Engineer: The target is a co-chaperonin from an unclassified Caudoviricetes virus, possibly just one domain of it: MKRIIPLNDIMIVRLIENEAVSQGGIVLTSKSVEKSIRGEVMIANTLSFDRNGERRDPLVQAGDIVVMQSGSVGTDVSDAPDDERWIAVPEDCVYYIVKEV

The starting binder is a nanobody of 120 residues: QVQLQESGGGLVQAGGSLRLSCAASGSIFSNSRIGWYRQAPGKQRELVAAILIRGYLLYANSVKGRFTISRDNAANTVYLQMNSLKPEDTAVYYCNVIYIPDYYSYENYWGQGTQVTVSS

Structure prediction before any mutation:
């Protein structure tokens, strides 16, 4: 068992990667292929703030799929399981949550 | 202690099918990401298919449309149906469970692996 407790509005997200991993993690072809970065929330944030800086209940739950800004987001989590890439990411770097109803 | 046991691997001709099974010795499939990984000689282990914590299905692009992951919660078993097999699918296939028993903890379980060999 390993315990990871995110601070502030940080969540722990497992990156969802397709076949790009086979060529060093990120594949850019001769034509630019931009993917939104998707992740599975492993550990949800327990604090959130609205645009006025007032606390609100977090909308993210463990197991949710989040869509994040392409490019540089978050910090790699070295305490993740082997063969997994988890990142610590602030809620502000998350654009939206995909939920099935 | 939870243990994972794979079965169903073997030798098959290209174009054939196999069904892998992974039985868990305990009730760990709720609040878990359940997946199949494979490792070919000289390559890094890669995710093949997964049932995510909230039930979404995820497939590697190389197997999409050919492989189907499913589970039987009553039997504590997850399956990988592999159709239209190709020689490049040859690998050791591993069952993996990442169990989230509470909000801040995870447990990582691996099976011992089962060999799949696809002949041309």
């Amino acid at each position: 068992m390993k315990r990871i407790i995110p601070l502030n509005d940080i969540m722990i997200v497992r990156l969802i990667e397709n076949e790009a991993v086979s060529q060093g993690g990120i594949v850019l072809t001769s034509k630019s292929v931009e993917k939104s970065i998707r992740g599975e929330v492993m550990i949800a944030n327990t604090l959130s703030f609205d645009r006025n800086g007032e606390r609100r209940d977090p909308l993210v739950q463990a197991g949710d799929i989040v869509v994040m800004q392409s490019g540089s987001v978050g910090t790699d989590v070295s305490d993740a399981p082997d063969d997994e890439r988890w990142i610590a990411v602030p809620e502000d770097c998350v654009y939206y949550i995909v939920k099935e109803v | 202690q939870v243990q994972l046991q794979e079965s169903g691997g073997g030798l098959v001709q290209a174009g054939g099918s196999l069904r892998l099974s992974c039985a868990a010795s305990g009730s760990i499939f709720s609040n878990s990401r359940i997946g199949w990984y494979r490792q070919a000689p000289g390559k890094q282990r890669e995710l093949v298919a997964a049932i995510l914590i909230r039930g979404y299905l995820l497939y590697a692009n190389s197997v999409k449309g050919r492989f189907t992951i499913s589970r039987d919660n009553a039997a504590n078993t997850v399956y990988l149906q592999m159709n239209s097999l190709k020689p490049e699918d040859t690998a050791v296939y591993y069952c993996n469970v990442i169990y989230i028993p509470d909000y801040y903890s995870y447990e990582n379980y691996w099976g011992q692996g089962t060999q799949v060999t696809v002949s041309s």

How does it sit?

Analyst: Numbering sequentially along each chain, CDR3 runs beside the target's N-terminus, where binder Y104 and Y106 pair backbones with target I4 and K2. CDR2 lies against target E40, M42 and G63 to I65. Binder R33, Y37 and R45 meet the target's acidic D83 and E84. All structures and binding effects here are computed, and only experiments could confirm them.

Engineer: In CDR2, binder I53 packs against target E40, M42 and G63, with a backbone hydrogen bond to E40. What does I53L do?

Analyst: Predicted affinity holds about level, so the starting design remains the running best. Leucine keeps those contacts, and binder I98 adds one with target P81. The site seems to accept either hydrophobic shape.

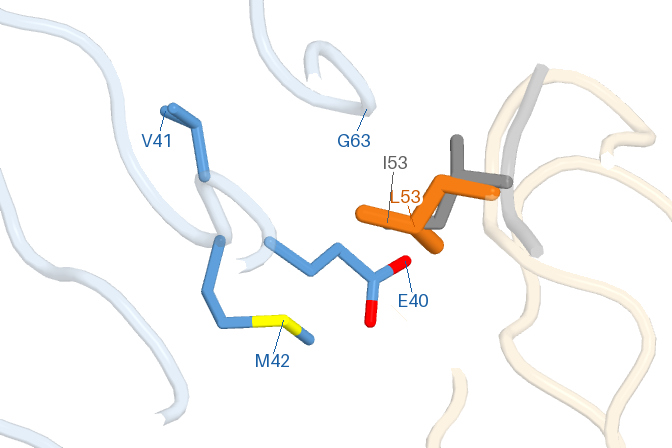
I53L near target E40, M42 and G63, with the old side chain gray, the new one orange and target residues blue. Only one of the repeated predictions is pictured each time, with dashes for its possible hydrogen bonds; the text counts only contacts that most of the models share.

Engineer: In CDR3, Y106 pairs backbones with target K2, hydrogen-bonds to the D79 backbone and packs against K2, I4, A80, P81 and W86. What about Y106H?

Analyst: Computed binding goes down, and the mutant has no reliable pose to inspect. Histidine's smaller, more polar ring probably fills this largely hydrophobic site less well.

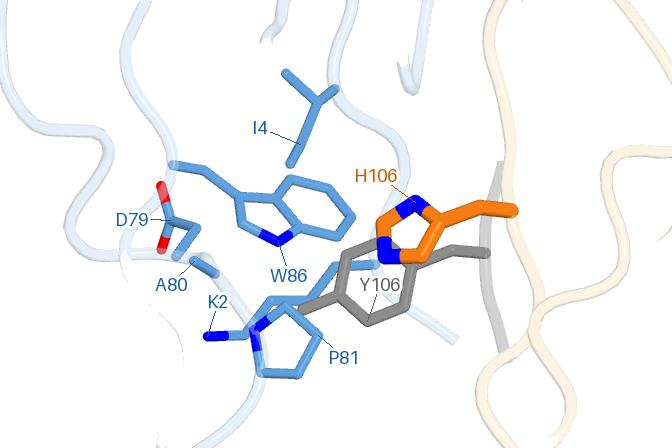
Y106H with target K2, I4, D79, P81 and W86.

Engineer: Suppose I53, against target E40, M42 and G63, takes the swap I53T.

Analyst: Predicted affinity falls, and the binder's placement becomes uncertain. Threonine branches like isoleucine but is shorter and polar. Since leucine is tolerated, hydrophobic bulk is likely what counts.

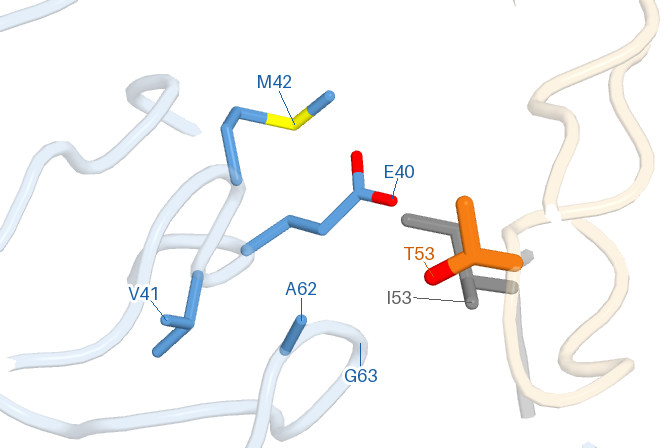
I53T beside target E40, M42 and G63.

Engineer: And Y106W, replacing the tyrosine among target K2, I4, P81 and W86?

Analyst: That mutant lowers computed binding and yields no trustworthy pose. The larger ring may not fit, and it lacks the hydroxyl that presumably reaches target D79.

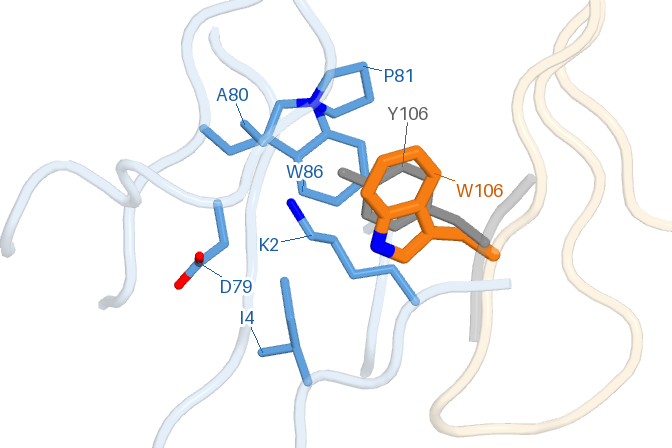
Y106W amid target K2, I4, D79, P81 and W86.

Engineer: How does Y106N fare, given tyrosine's bond to target D79 and its packing on P81 and W86?

Analyst: Predicted affinity falls, again without a dependable pose. Asparagine can hydrogen-bond but has neither the reach nor the ring. Together, these mutants suggest the site wants tyrosine's particular size and chemistry, so Y106 stays.

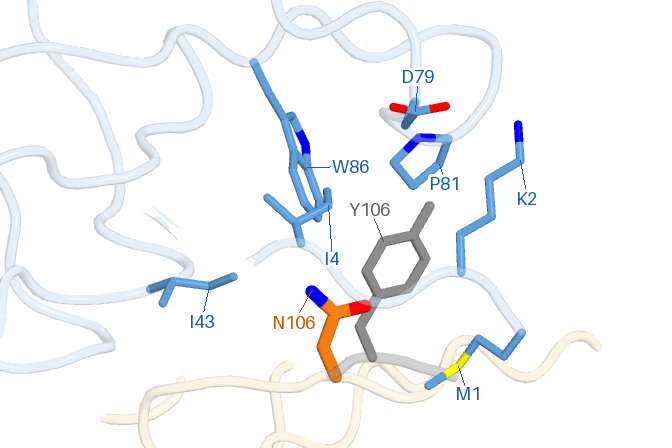
Y106N with target K2, I4, D79, P81 and W86.

Engineer: I100, also in CDR3, only grazes target M42. What happens with I100F?

Analyst: Computed binding goes up sharply, and this mutant becomes the running best. Phenylalanine packs against M42, while binder Y104 gains packing on target I4. The longer, flat side chain probably covers hydrophobic surface that isoleucine hardly reaches, and methionine is a good partner for aromatic rings.

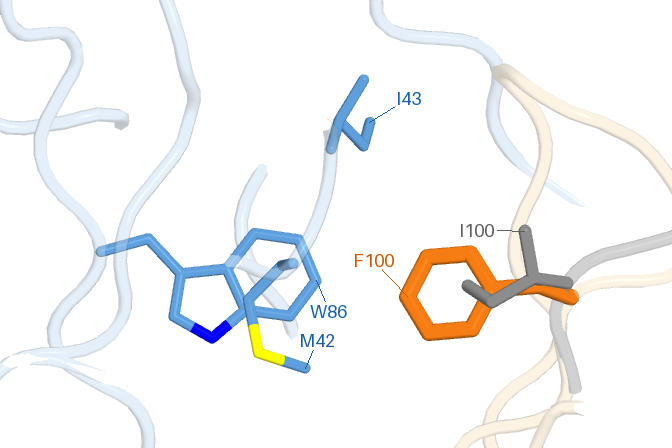
I100F near target M42, I43 and W86.

Engineer: With F100 in place, what about L58N? That CDR2 leucine rests on target I16.

Analyst: There is little change in predicted affinity, so L58 stays. Asparagine all but loses I16. Elsewhere, binder I53 gains packing on target E40 and binder Y103 bonds to the target's A44 backbone, while binder R54 loses packing on target D64. The I16 contact looks dispensable, though these shifts could mask a cost.

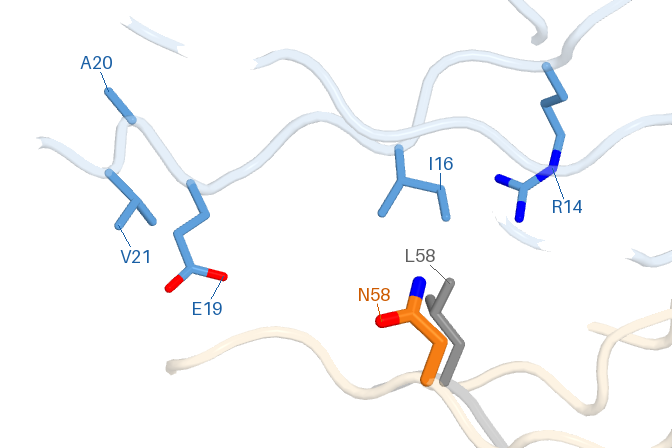
L58N beside target R14, I16 and E19.

Engineer: L52 in CDR2 packs against target E40. What does L52G do?

Analyst: Predicted affinity rises, making this the running best, with F100 retained. Glycine scarcely meets E40, and binder R54 loses packing on target D64, but binder R33 now lies against target M42. Removing a greasy side chain from beside a charged glutamate may help, or the extra room may let neighbours settle closer.

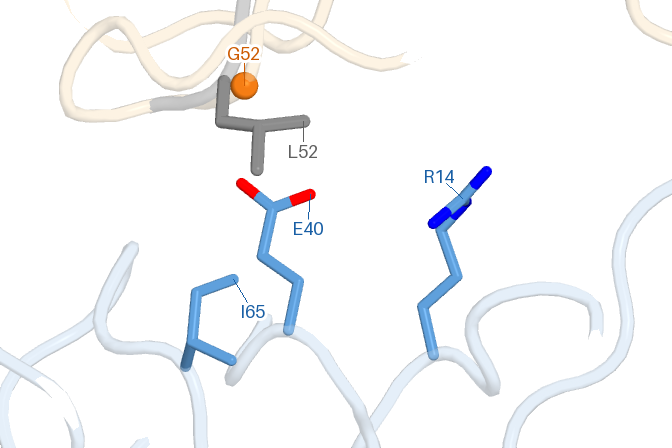
L52G near target R14, E40 and I65.

Engineer: R33 in CDR1 forms a salt bridge with target E84 and packs on M42 and R14, despite sharing R14's charge. What about R33D?

Analyst: Computed binding goes down steeply, with no credible pose, and the swap is dropped. Aspartate might complement R14, but it is short and would put negative charge near target E84 and E40. The arginine's bridge and packing probably outweigh its repulsion from R14.

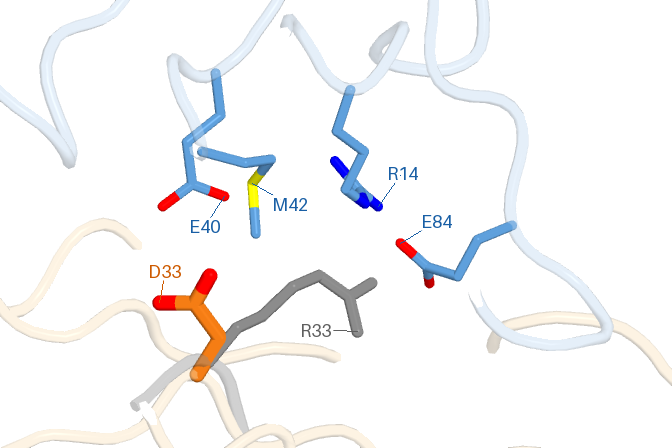
R33D overlaid on the earlier design's pose, with target R14, E40, M42 and E84.

Engineer: In this running best, I53 packs on target M42 and G63 and keeps its backbone bond to E40. How does I53L behave here?

Analyst: Computed binding is essentially unchanged, so isoleucine stays. Leucine preserves those contacts and adds target A62. The two again look interchangeable.

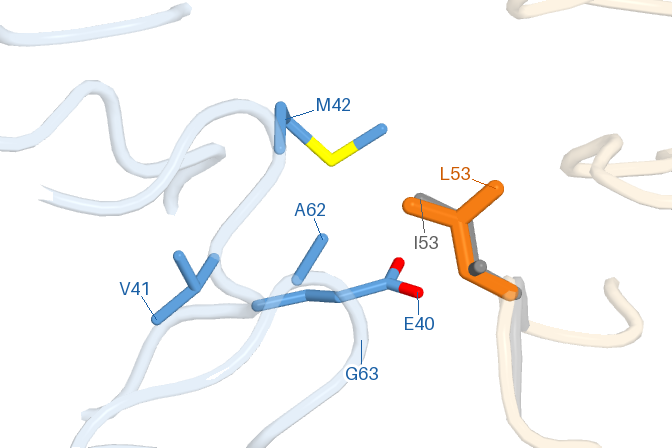
I53L with target E40, M42, A62 and G63.

Engineer: Next door, R54 makes a salt bridge with target D64, hydrogen-bonds to Q61 and packs on A62 and G63. What comes of R54K?

Analyst: Predicted affinity rises, and K54 joins G52 and F100 in the running best. Lysine keeps D64, Q61 and G63, gives up A62 and sits near the like-charged target K99. Binder Y103 gains a bond to the target's A44 backbone. The slimmer cation may fit more easily, but the contacts don't clearly explain the gain.

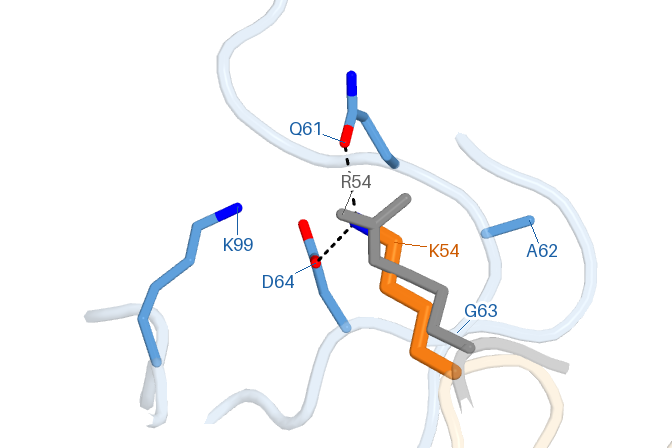
R54K among target Q61, G63, D64 and K99.

Engineer: I98 in CDR3 packs against target P81, E84 and W86. What about I98A?

Analyst: A large fall in predicted affinity follows. Alanine makes no lasting target contact, and binder W110 loses target D83, although binder Y106 gains packing on target I4. A lone methyl group likely leaves a gap where isoleucine fits.

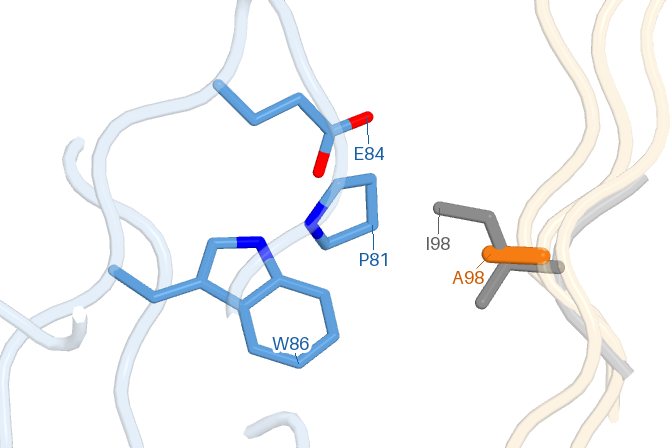
I98A facing target P81, E84 and W86.

Engineer: K54 bridges to target D64, bonds to Q61 and touches G63. How does K54H compare?

Analyst: Computed binding goes down, so lysine stays. Histidine keeps G63 and bonds to the target's A62 backbone, but the salt bridge and Q61 bond disappear, and binder I53 loses target M42. Shorter and mostly uncharged, histidine probably cannot serve D64 as lysine or arginine does.

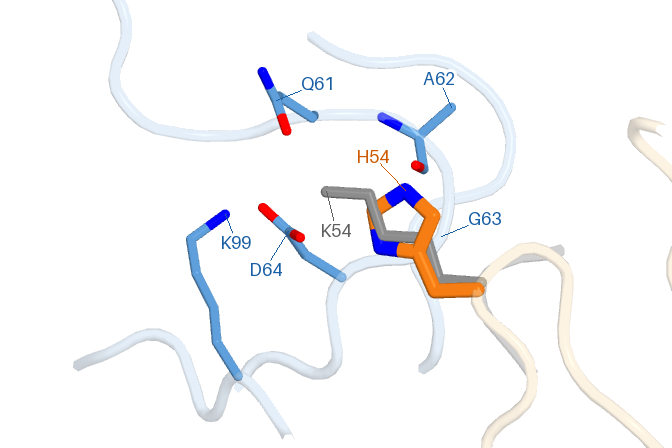
K54H near target Q61, A62, G63 and D64.

Engineer: What if I98, against target P81, E84 and W86, gets the swap I98M?

Analyst: Predicted affinity falls a long way, and I98 is kept. Methionine touches P81 and W86 but not E84. Binder R33 loses packing on target R14 and M42, and binder I53 also loses M42. New packing by binder K54 on target Q61 and D64, and by binder N61 on target E19, doesn't compensate. With the alanine result, this suggests the site needs isoleucine's compact, branched bulk.

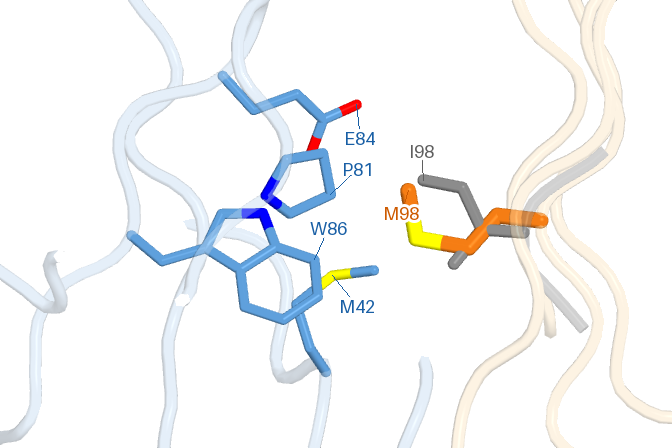
I98M with target M42, P81, E84 and W86.

Engineer: Y103 in CDR3 hydrogen-bonds to the target's A44 backbone and packs on T46. What does Y103G do?

Analyst: Computed binding hardly moves, and the swap isn't adopted. Glycine only brushes target I43, while binder Y104 takes up the T46 contact, which may cushion the loss.

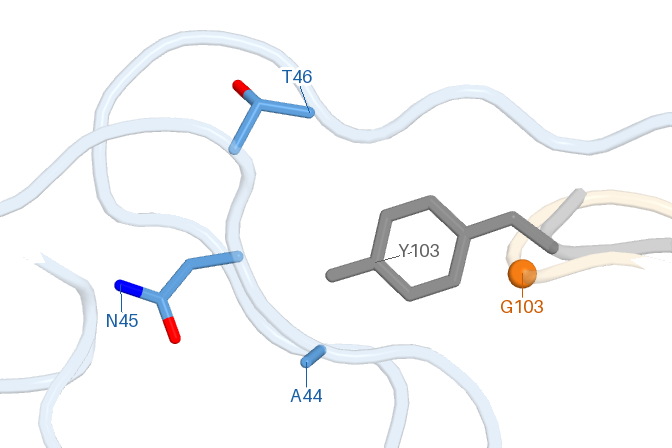
Y103G beside target A44, N45 and T46.

Engineer: And Y103F, for that same tyrosine against target A44 and T46?

Analyst: Predicted affinity stays about the same, so Y103 remains. Phenylalanine also gives up both contacts and just skims target I43. Binder Y104 again picks up T46, this time losing packing on target I4. Neither the hydroxyl nor the ring at 103 seems essential.

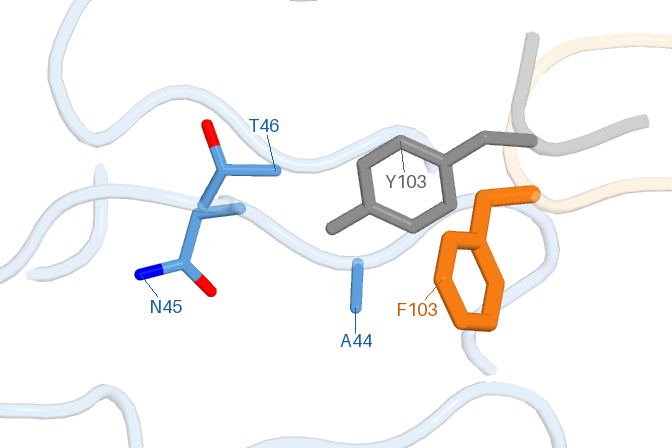
Y103F beside target A44, N45 and T46.

Engineer: R33 bridges to target E84 and lies against R14 and M42. What about the neutral swap R33Q?

Analyst: Computed binding goes down heavily, and no pose can be trusted. Glutamine removes the repulsion from R14 without adding negative charge, so aspartate's charge is unlikely to be the whole story at this position. Both swaps sacrifice arginine's reach and its bridge to E84, which probably matter most.

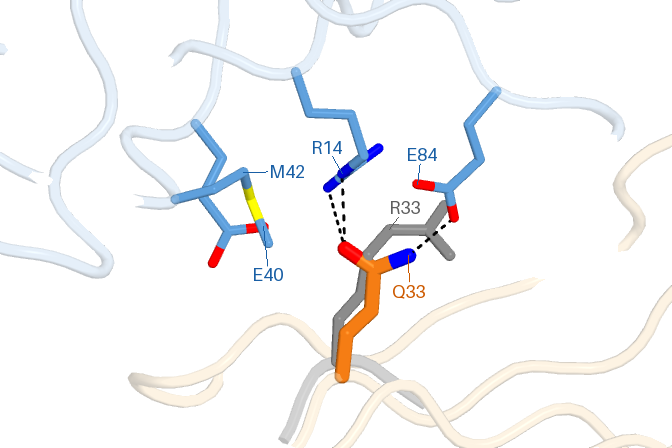
R33Q among target R14, E40, M42 and E84.

Engineer: N108 in CDR3 packs on target P81. How does N108F do?

Analyst: Predicted affinity falls, so asparagine stays. Phenylalanine still touches P81, but binder I98 no longer does. Aromatic rings often suit proline, yet this one may crowd out a more useful neighbour.

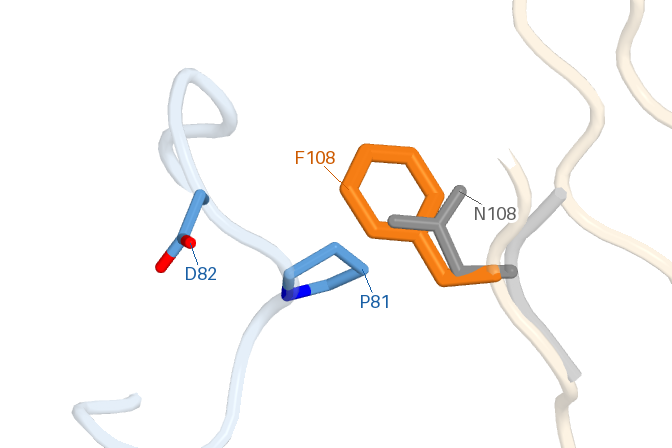
N108F near target P81 and D82.

Engineer: Y56 in CDR2 rests on target I65. What happens with Y56F?

Analyst: No real change shows in computed binding, and the running best stands. Phenylalanine keeps I65 and adds packing on target V98 and E100. The hydroxyl appears optional, and extra contacts need not bring a predicted gain.

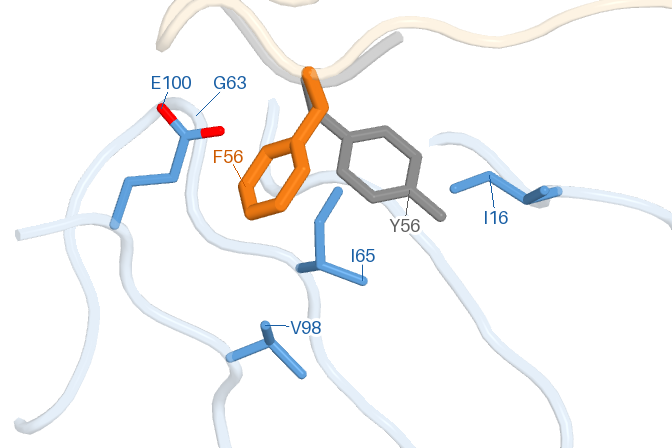
Y56F with target I65, V98 and E100.

Engineer: Which design comes out best overall?

Analyst: The one carrying L52G, R54K and I100F: QVQLQESGGGLVQAGGSLRLSCAASGSIFSNSRIGWYRQAPGKQRELVAAIGIKGYLLYANSVKGRFTISRDNAANTVYLQMNSLKPEDTAVYYCNVIYFPDYYSYENYWGQGTQVTVSS

Its predicted affinity is far above that of the starting design, though the modelled interface is only moderately confident. In this complex, binder F100 packs on both M42 and W86 of the target.

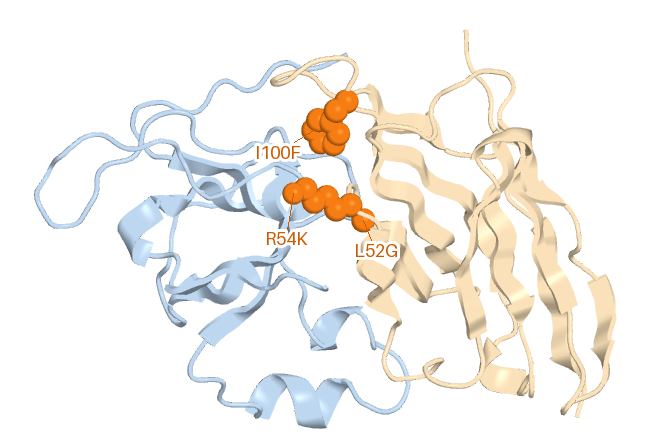
The whole final complex, with the target pale blue, the binder pale orange and side chains that differ from the start as orange spheres.

Engineer: So what does this target want from a binder?

Analyst: The predictions favor close-fitting cover for target M42, P81 and W86: phenylalanine at binder position 100, isoleucine at 98, isoleucine or leucine at 53, and tyrosine at 106, which also bonds to the target's backbone. They favor long, positive side chains facing its acids, with arginine at 33 for target E84 and lysine, ahead of arginine, at 54 for target D64. Glycine is preferred to leucine at 52, while 56, 58 and 103 tolerate the swaps tried.

They argue against an acidic or neutral replacement at 33, threonine at 53, histidine at 54, alanine or methionine at 98, histidine, tryptophan or asparagine at 106, and a bulky ring at 108.